The target is an SCP2 sterol-binding domain-containing protein from Chloroflexota, and the sequence shown may be a single domain of it.

Target: MPIPDTAKEIIEAMPRAFQPEKAQGLRATYQLELSGEGGGTWVMEIADGRCQVREGRADAPDGTLTMAASDYVALAKGELDVMGAFMSGRIQFQGDLGLAAKLPSLFKR

Its site is a largely helical, largely nonpolar surface, which an antibody Fv faces in the starting design.

Starting design: VH: QVQLVQSGAEVKKPGASVKVSCKAFGYNLTNSLIHWVRQAPGQGLEWVGWIFFFDGTTNYAQKFQGRVTMTRDTSISTAYMELSRLRSDDTAVYYCARFDLFRRGFDIWGQGTMVTVSS VL: DIQMTQSPSSVSASVGDRVTIACRASESISNALNWYQQRPGKAPQLLIYAASRLQSGVPSRFSGSGSGTDFTLTINSLQPEDFATYYCQQLYTSPATFGGGTKLEIK

Backbone model:
Amino acid sequence: MPIPDTAKEIIEAMPRAFQPEKAQGLRATYQLELSGEGGGTWVMEIADGRCQVREGRADAPDGTLTMAASDYVALAKGELDVMGAFMSGRIQFQGDLGLAAKLPSLFKR
Amino acid sequence: QVQLVQSGAEVKKPGASVKVSCKAFGYNLTNSLIHWVRQAPGQGLEWVGWIFFFDGTTNYAQKFQGRVTMTRDTSISTAYMELSRLRSDDTAVYYCARFDLFRRGFDIWGQGTMVTVSS
Amino acid sequence: DIQMTQSPSSVSASVGDRVTIACRASESISNALNWYQQRPGKAPQLLIYAASRLQSGVPSRFSGSGSGTDFTLTINSLQPEDFATYYCQQLYTSPATFGGGTKLEIK
Repeated sequence: MPIPDTAKEIIEAMPRAFQPEKAQGLRATYQLELSGEGGGTWVMEIADGRCQVREGRADAPDGTLTMAASDYVALAKGELDVMGAFMSGRIQFQGDLGLAAKLPSLFKR
Repeated sequence: QVQLVQSGAEVKKPGASVKVSCKAFGYNLTNSLIHWVRQAPGQGLEWVGWIFFFDGTTNYAQKFQGRVTMTRDTSISTAYMELSRLRSDDTAVYYCARFDLFRRGFDIWGQGTMVTVSS
Repeated sequence: DIQMTQSPSSVSASVGDRVTIACRASESISNALNWYQQRPGKAPQLLIYAASRLQSGVPSRFSGSGSGTDFTLTINSLQPEDFATYYCQQLYTSPATFGGGTKLEIK
């Protein structure tokens, strides 16, 4: 399936791309803070083998991912050097590192 | 307060291997990339590679691919760099440096380990 | 790999002088550039990160500027302790390459 060209479309498709078998026992709320054109604020909730997204803010997220919307699109397309992006501050994550490291495996390509 | 302490100087013959250790005191390395950087006498800094302390993932400069192995032991907060098939142009001071993934501007360097390769 | 070109390779200056050191990346690295000071026989120390942000404890006579491919370290009113070698490093992508260094010598 082709990956959408906008962050909003990618985020809204994530529940359909979710792989429950990779998320055994995971209960986490992720805050997504995307800047720039096409940016916005979303909450992704994972629990009981399900993934849900909504626009807005969580009161107490387990992890907060902050980056440009254009970089999020590049990340989803496999075009972003993730460790370089962390070193440069293009990706910022607040929360448990295990939650950040788990994210890529939770979703179909 | 926060330190990276490296193992002592080594003298090796060509063809041998060397393993340099880098132990953290006063800090948890979980969020860290440990960079290894070398400096030949009178020369500039050369990046060798990094190891991500959390999961042991590595990235090596192409020049060292096949000769360098980076590992870590999370139980003692120690990173290692092993360089094999040594040659005289591997003579250098080898530094480890900690880069925190979530806190830019918090680089900490070890004191360096001199590795001398001579016949 | 991203190549980092540093100039000049050495500079002679007097206490009180203003010194400017340049660093050029072979492709855009946004602001992902660090500057380090290395005194003889010592490990490098971080001076500036994110191209322009001073590390804690670094005197305000140091400043960094630039974005994209062209970066500058400036030392205003040079002090005796500033005679050292200076390196830039890109942190945009692996490998996290260094410039060749600039040795700052007393005139």

Binder residues carry H: for the heavy chain or L: for the light, and target residues have no prefix. Numbering runs sequentially along each chain, with no antibody scheme. Every structure and binding effect here is computed, and none is measured.

At the start, H:L33, H:W50, H:F99, H:L101 and L:L91 gather around the helical residues M83, F86 and M87. H:F52 spans M83 and L97, H:F54 covers L97 and G98, and H:F102 meets F86, L97 and the strand residue F93. On the polar side, H:R104 hydrogen-bonds to the S88 backbone, while CDR-L3 bonds to the loop residues D81 and R90. Each mutant is made from, and compared with, the best design so far, called the incumbent.

If the binder takes on L:P95S, its engagement with the target is predicted to be enhanced. Neither residue at this CDR-L3 position has a lasting target contact, but the adjacent L:S94 gains packing against M83, and H:F102 leaves L97. Removing proline's backbone constraint may let the loop settle differently, though the contacts offer no firm explanation. The mutation is carried forward.

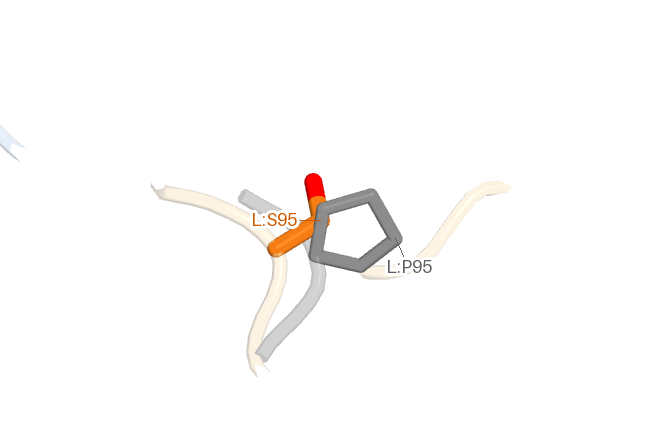
L:P95S is shown with the old side chain gray and the new one orange; target residues, blue in close-ups, are too distant to appear here. Only one of the repeated predictions is pictured each time, with dashes for its possible hydrogen bonds; only those that persist from model to model count as bonds in the text.

Predicted binding after H:H35F is stronger. The CDR-H1 histidine only grazes M87, whereas phenylalanine packs against it, and a nonpolar ring plausibly suits methionine's greasy, polarizable side chain better. Elsewhere, H:F102 picks up F86 and L97, while H:R104 leaves G89 and L:S94 leaves M83. This mutant becomes the incumbent.

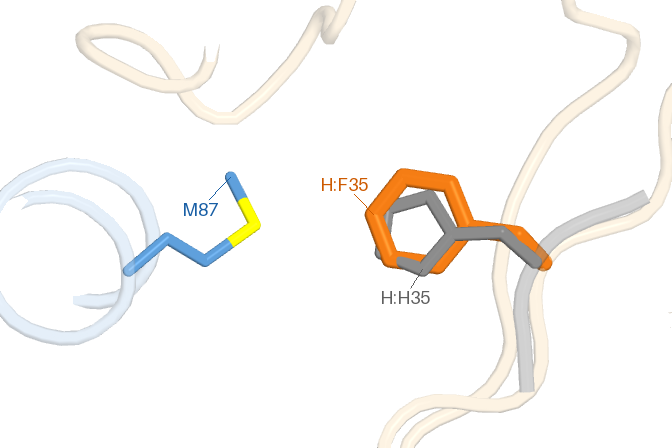
H:H35F is shown beside target M87.

If the binder is given L:S94T, it is expected to bind far worse. This CDR-L3 serine hydrogen-bonds to D81 through its backbone and side chain. Threonine gives up those bonds and lies against M83 and M87. It still has a hydroxyl, so its extra methyl probably disturbs the geometry that D81 needs. A new backbone bond between L:L91 and S88 and packing of H:N31 against L97 do not compensate, and serine stays.

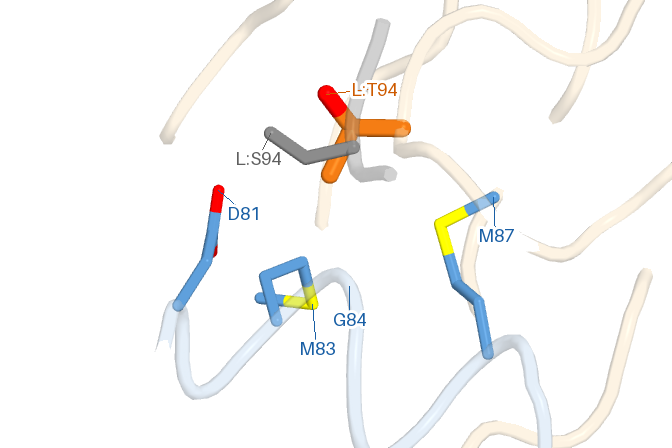
L:S94T is shown with target D81, M83, G84 and M87.

The H:R104L mutant's predicted affinity sinks below the incumbent's. The CDR-H3 arginine rests on S88 and hydrogen-bonds to its backbone, while leucine only packs against G89. A hydrocarbon side chain cannot donate a hydrogen bond, which is the likely cost. Arginine is retained.

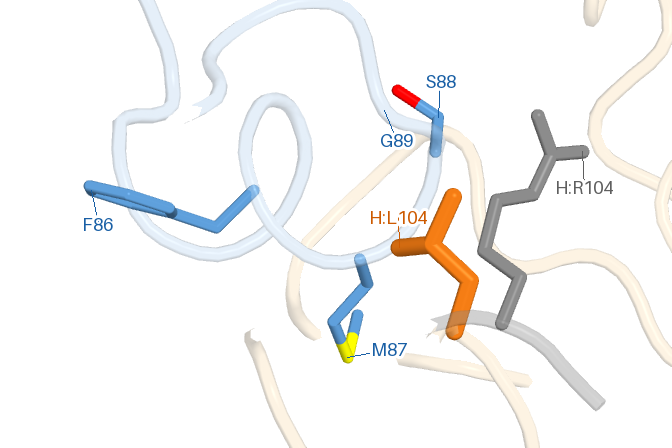
H:R104L is shown with target F86, M87, S88 and G89.

With H:F52Y, engagement is predicted to be impaired. Phenylalanine in CDR-H2 bridges M83 and L97. Tyrosine holds only M83, and nearby H:F54 loses L97 as well. The added hydroxyl seems hard to accommodate in this nonpolar cluster, and the incumbent stands.

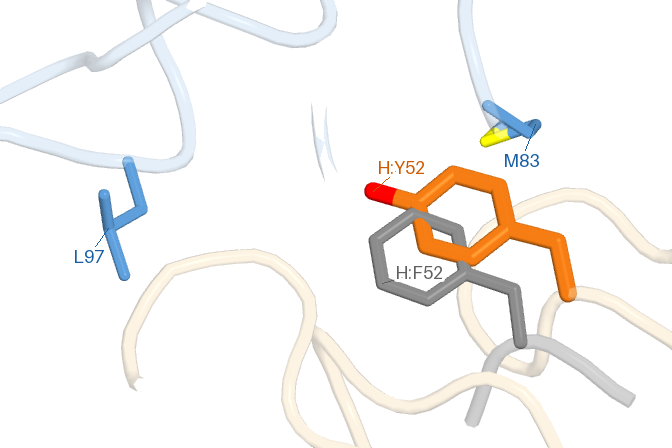
H:F52Y is shown with target M83 and L97.

Computed binding after H:F102Y is about the same. This CDR-H3 ring exchanges packing against F86 and L97 for packing against F93 and a hydrogen bond to the G95 backbone, while H:N31 reaches L97. Here the hydroxyl finds a partner, and the exchange appears to be even. The mutation is not kept.

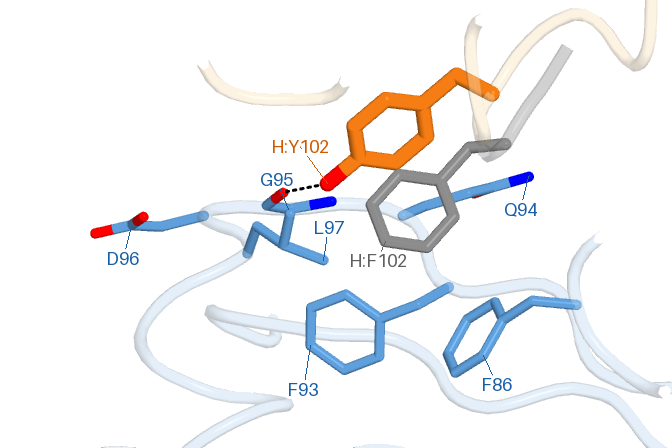
H:F102Y is shown with target residues including F86, F93, G95 and L97.

Given H:L33Y, H:F52M and H:L101Y together, the binder is expected to bind worse. In CDR-H1, H:Y33 keeps M83 but trades M87 for F86. In CDR-H3, H:Y101 keeps F86, loses M83 and bonds to the F93 backbone. H:M52 has no stable contact where phenylalanine spanned M83 and L97. H:F54 also loses L97 and H:F102 loses F86, although H:N31 gains L97 and L:S94 gains M83. Disrupted aromatic packing is a plausible cause, but no single mutation can be blamed, and none is carried forward.

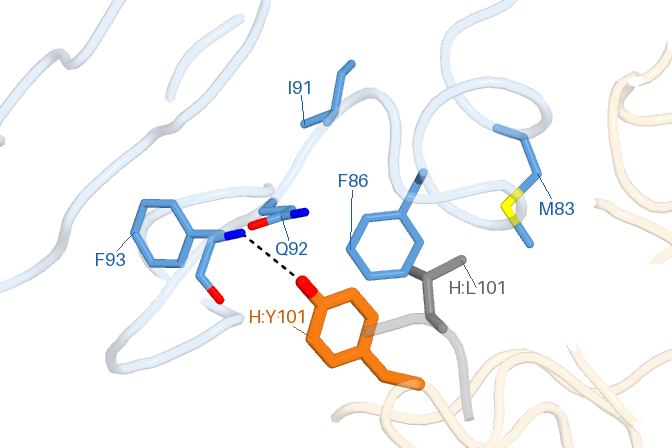
H:L101Y is shown with target M83, F86, I91, Q92 and F93.

The H:F54R mutant's modelled affinity falls far below the incumbent's. The CDR-H2 phenylalanine covers L97 and A101, whereas arginine merely brushes G98. H:F102 loses F86 too, and new packing by H:N31, H:R104 and L:S94 does not make up the difference. A flexible, charged side chain is presumably a poor cover for this nonpolar stretch of helix. The mutation is dropped.

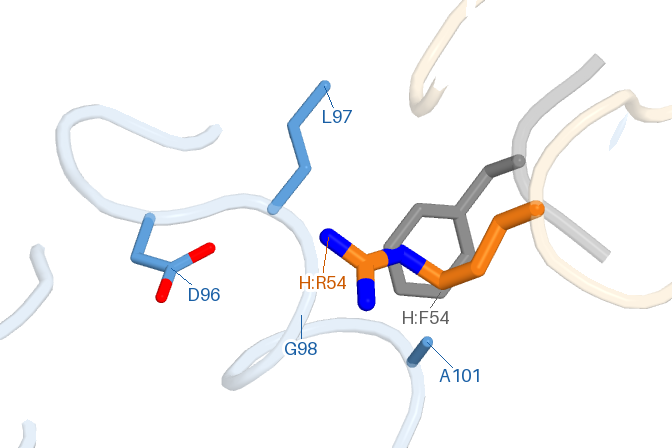
H:F54R is shown with target D96, L97, G98 and A101.

If the binder takes on H:L101W, its predicted engagement is roughly preserved. Leucine meets M83 and F86, and tryptophan meets F86 and M87. Around it, H:F102 loses F86 and L97, and H:R104 loses its bond to S88. In return, H:F106 reaches M87, H:R104 reaches G89 and H:N31 reaches L97. The interface appears to absorb the bulk by rearranging, with no net benefit, so leucine stays.

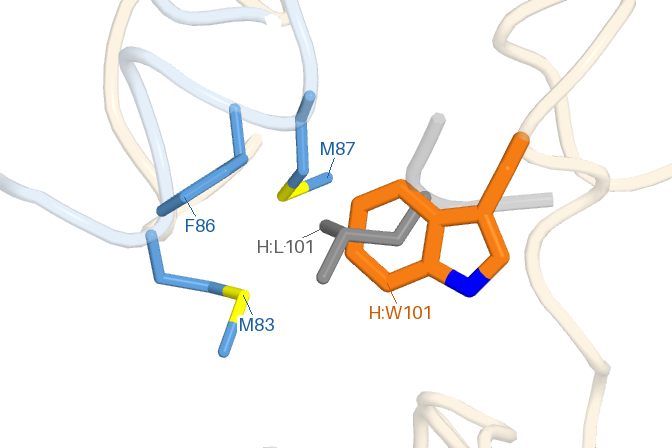
H:L101W is shown with target M83, F86 and M87.

Predicted binding after H:L33F, H:L101F and H:R104I is far weaker. The original residues cover M83, F86, M87 and S88, but the mutant cannot be placed reliably on the target, so there are no new contacts to interpret. Losing arginine may contribute, as H:R104L suggests, and the larger rings may crowd the interface. The incumbent is unchanged.

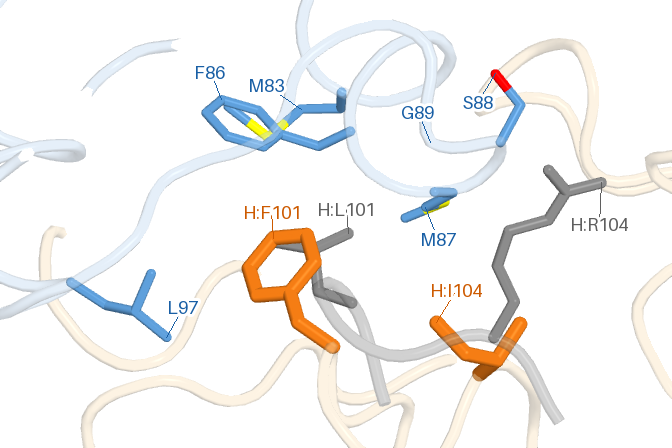
H:L101F and H:R104I are shown with target M83, F86, M87, S88, G89 and L97.

If the binder is given H:F35H, H:F52L and H:F54Y, it is predicted to bind worse. The restored histidine only skims M87, and H:L52 scarcely reaches M83 and L97, where the phenylalanines had packed. H:Y54 keeps L97 but shifts from A101 to G98, and H:L101 loses M83. Looser packing around the methionines is a reasonable reading, consistent with the earlier gain from H:H35F. The set is discarded.

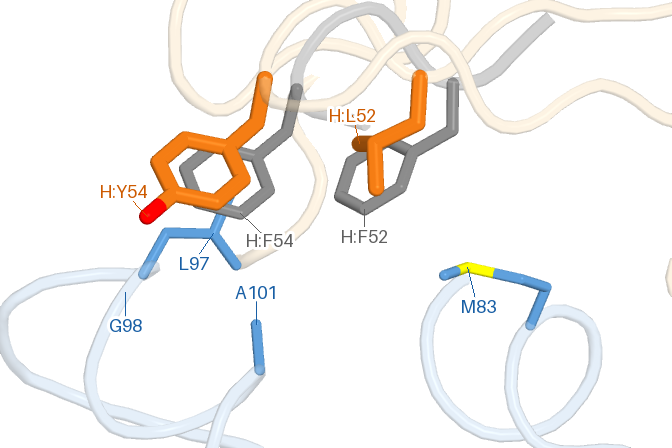
H:F54Y and H:F52L are shown with target M83, L97, G98 and A101.

The H:F102K mutant's computed affinity stays about level with the incumbent's. Lysine makes no persistent contact in place of the ring's packing against F86 and L97, though H:N31 gains L97. The ring evidently contributes less than its contacts suggest, and a charge may be harmless here because it can face solvent. The mutation is not adopted.

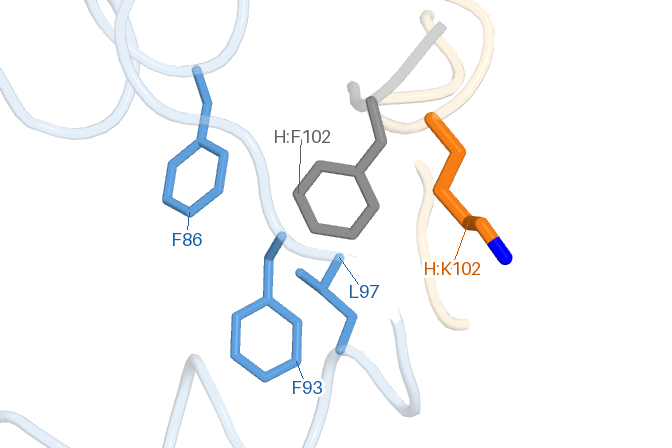
H:F102K is shown with target F86, F93 and L97.

If the binder takes on H:D55N, L:S30D and L:A96S, engagement is expected to be enhanced. In CDR-H2, neither H:D55 nor H:N55 has a stable target contact. In CDR-L1, L:D30 comes just within reach of R90, which serine did not contact, and in CDR-L3, L:S96 loses alanine's faint touch on M87. Changes in charge or loop shape could matter, but these marginal contacts do not explain the gain. All three mutations enter the incumbent.

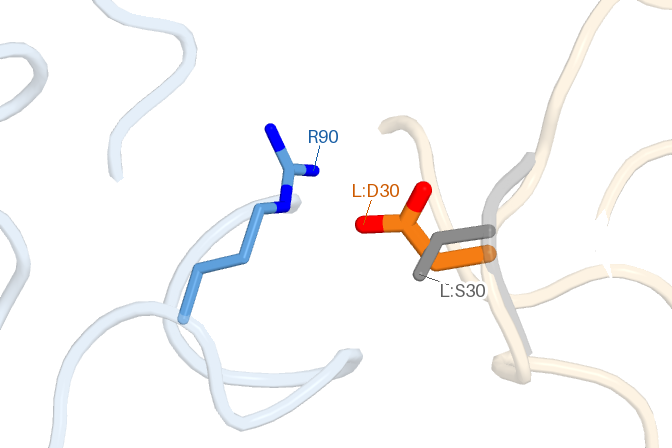
L:S30D is shown beside target R90.

Modelled binding after the reversion L:D30S is about the same. The glancing contact with R90 disappears at no evident cost. Although an acid near an arginine looks attractive, the preceding gain more likely comes from H:D55N, L:A96S or their combination. The incumbent keeps L:D30.

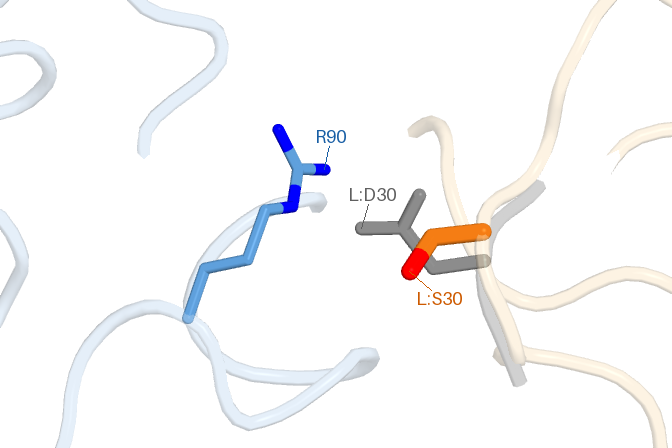
L:D30S is shown beside target R90.

Given H:T30L, the binder is predicted to bind much as before. Threonine and leucine both just brush L97 from CDR-H1, so the position probably lies too far out for added hydrophobicity to pay. Threonine remains.

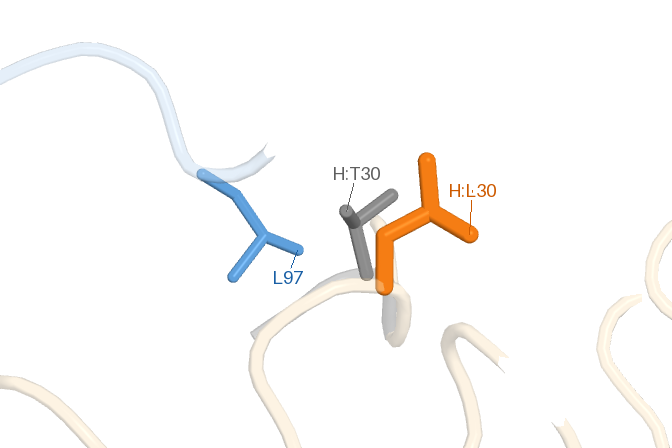
H:T30L is shown beside target L97.

The H:L101V mutant's predicted affinity stays close to the incumbent's. The shorter valine only grazes M83 and F86, where leucine packed against them. H:L33 gains packing against M83, which may offset the loss. Leucine is retained.

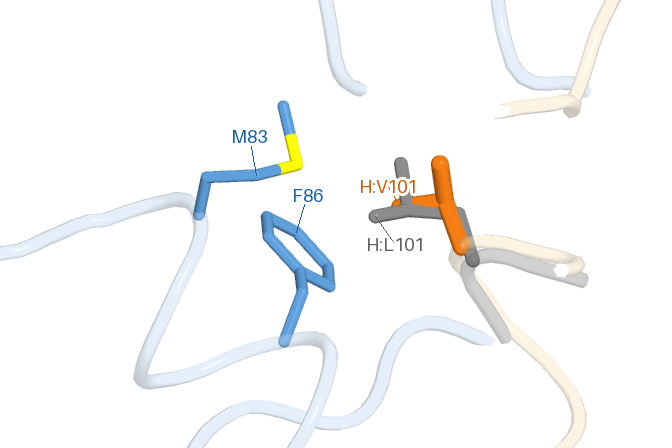
H:L101V is shown with target M83 and F86.

With H:F54Y alone, engagement is expected to be roughly preserved. Tyrosine covers L97 and A101 just as phenylalanine does, so the ring seems to be what matters. This also points to H:F35H, H:F52L or both as the liability in the earlier combination, although the background has since changed. The incumbent stands.

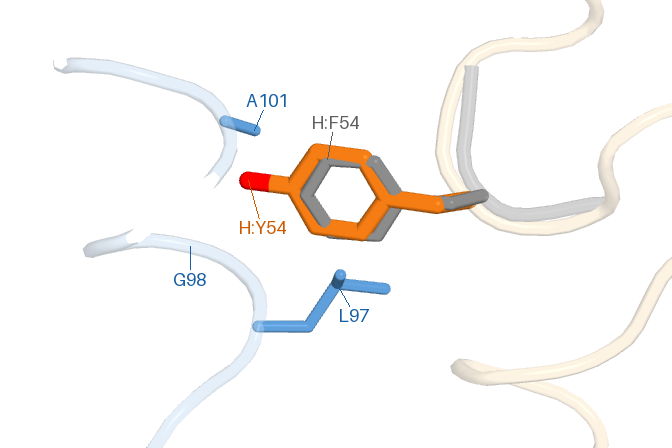
H:F54Y is shown with target L97, G98 and A101.

The best design overall carries H:H35F, H:D55N, L:S30D, L:P95S and L:A96S. It is predicted to bind far better than the starting design, and its interface is modelled with confidence.

Final design: VH: QVQLVQSGAEVKKPGASVKVSCKAFGYNLTNSLIFWVRQAPGQGLEWVGWIFFFNGTTNYAQKFQGRVTMTRDTSISTAYMELSRLRSDDTAVYYCARFDLFRRGFDIWGQGTMVTVSS VL: DIQMTQSPSSVSASVGDRVTIACRASESIDNALNWYQQRPGKAPQLLIYAASRLQSGVPSRFSGSGSGTDFTLTINSLQPEDFATYYCQQLYTSSSTFGGGTKLEIK

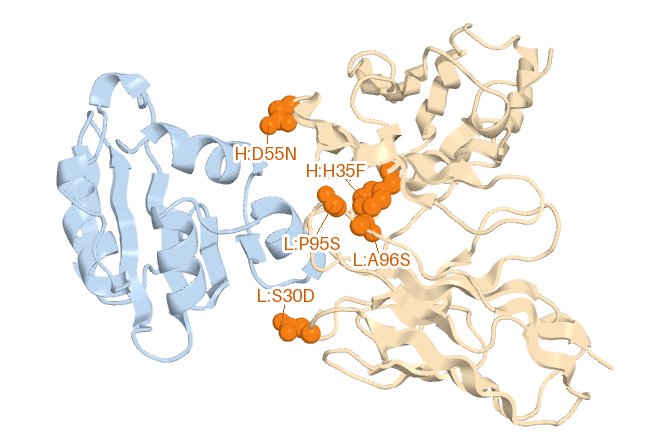
The whole final complex is shown with the target pale blue, the binder pale orange and the side chains that differ from the start as orange spheres.

The predictions favor a binder that covers M83, M87 and L97 with nonpolar side chains. That means phenylalanine at H:35 against M87, phenylalanine at H:52 across M83 and L97, and phenylalanine or tyrosine at H:54 over L97 and A101. H:L33, H:W50 and L:L91 complete the packing around the methionines, and L:Y92 engages R90, though none is tested alone. The favored polar contacts come from serine at L:94, bonded to D81, and arginine at H:104, bonded to the S88 backbone. Away from direct contact, serine is preferred to proline at L:95, and H:N55 and L:S96 are best kept together because their effects are not separated.

There is latitude at H:101, which accepts valine or tryptophan, at H:102, which accepts tyrosine or lysine, and at the peripheral H:30 and L:30. The predictions argue most strongly against threonine at L:94, arginine at H:54, and phenylalanines at H:33 and H:101 combined with isoleucine at H:104. They also disfavor adding a hydroxyl to the ring at H:52 and replacing the hydrogen-bond donor at H:104 with leucine.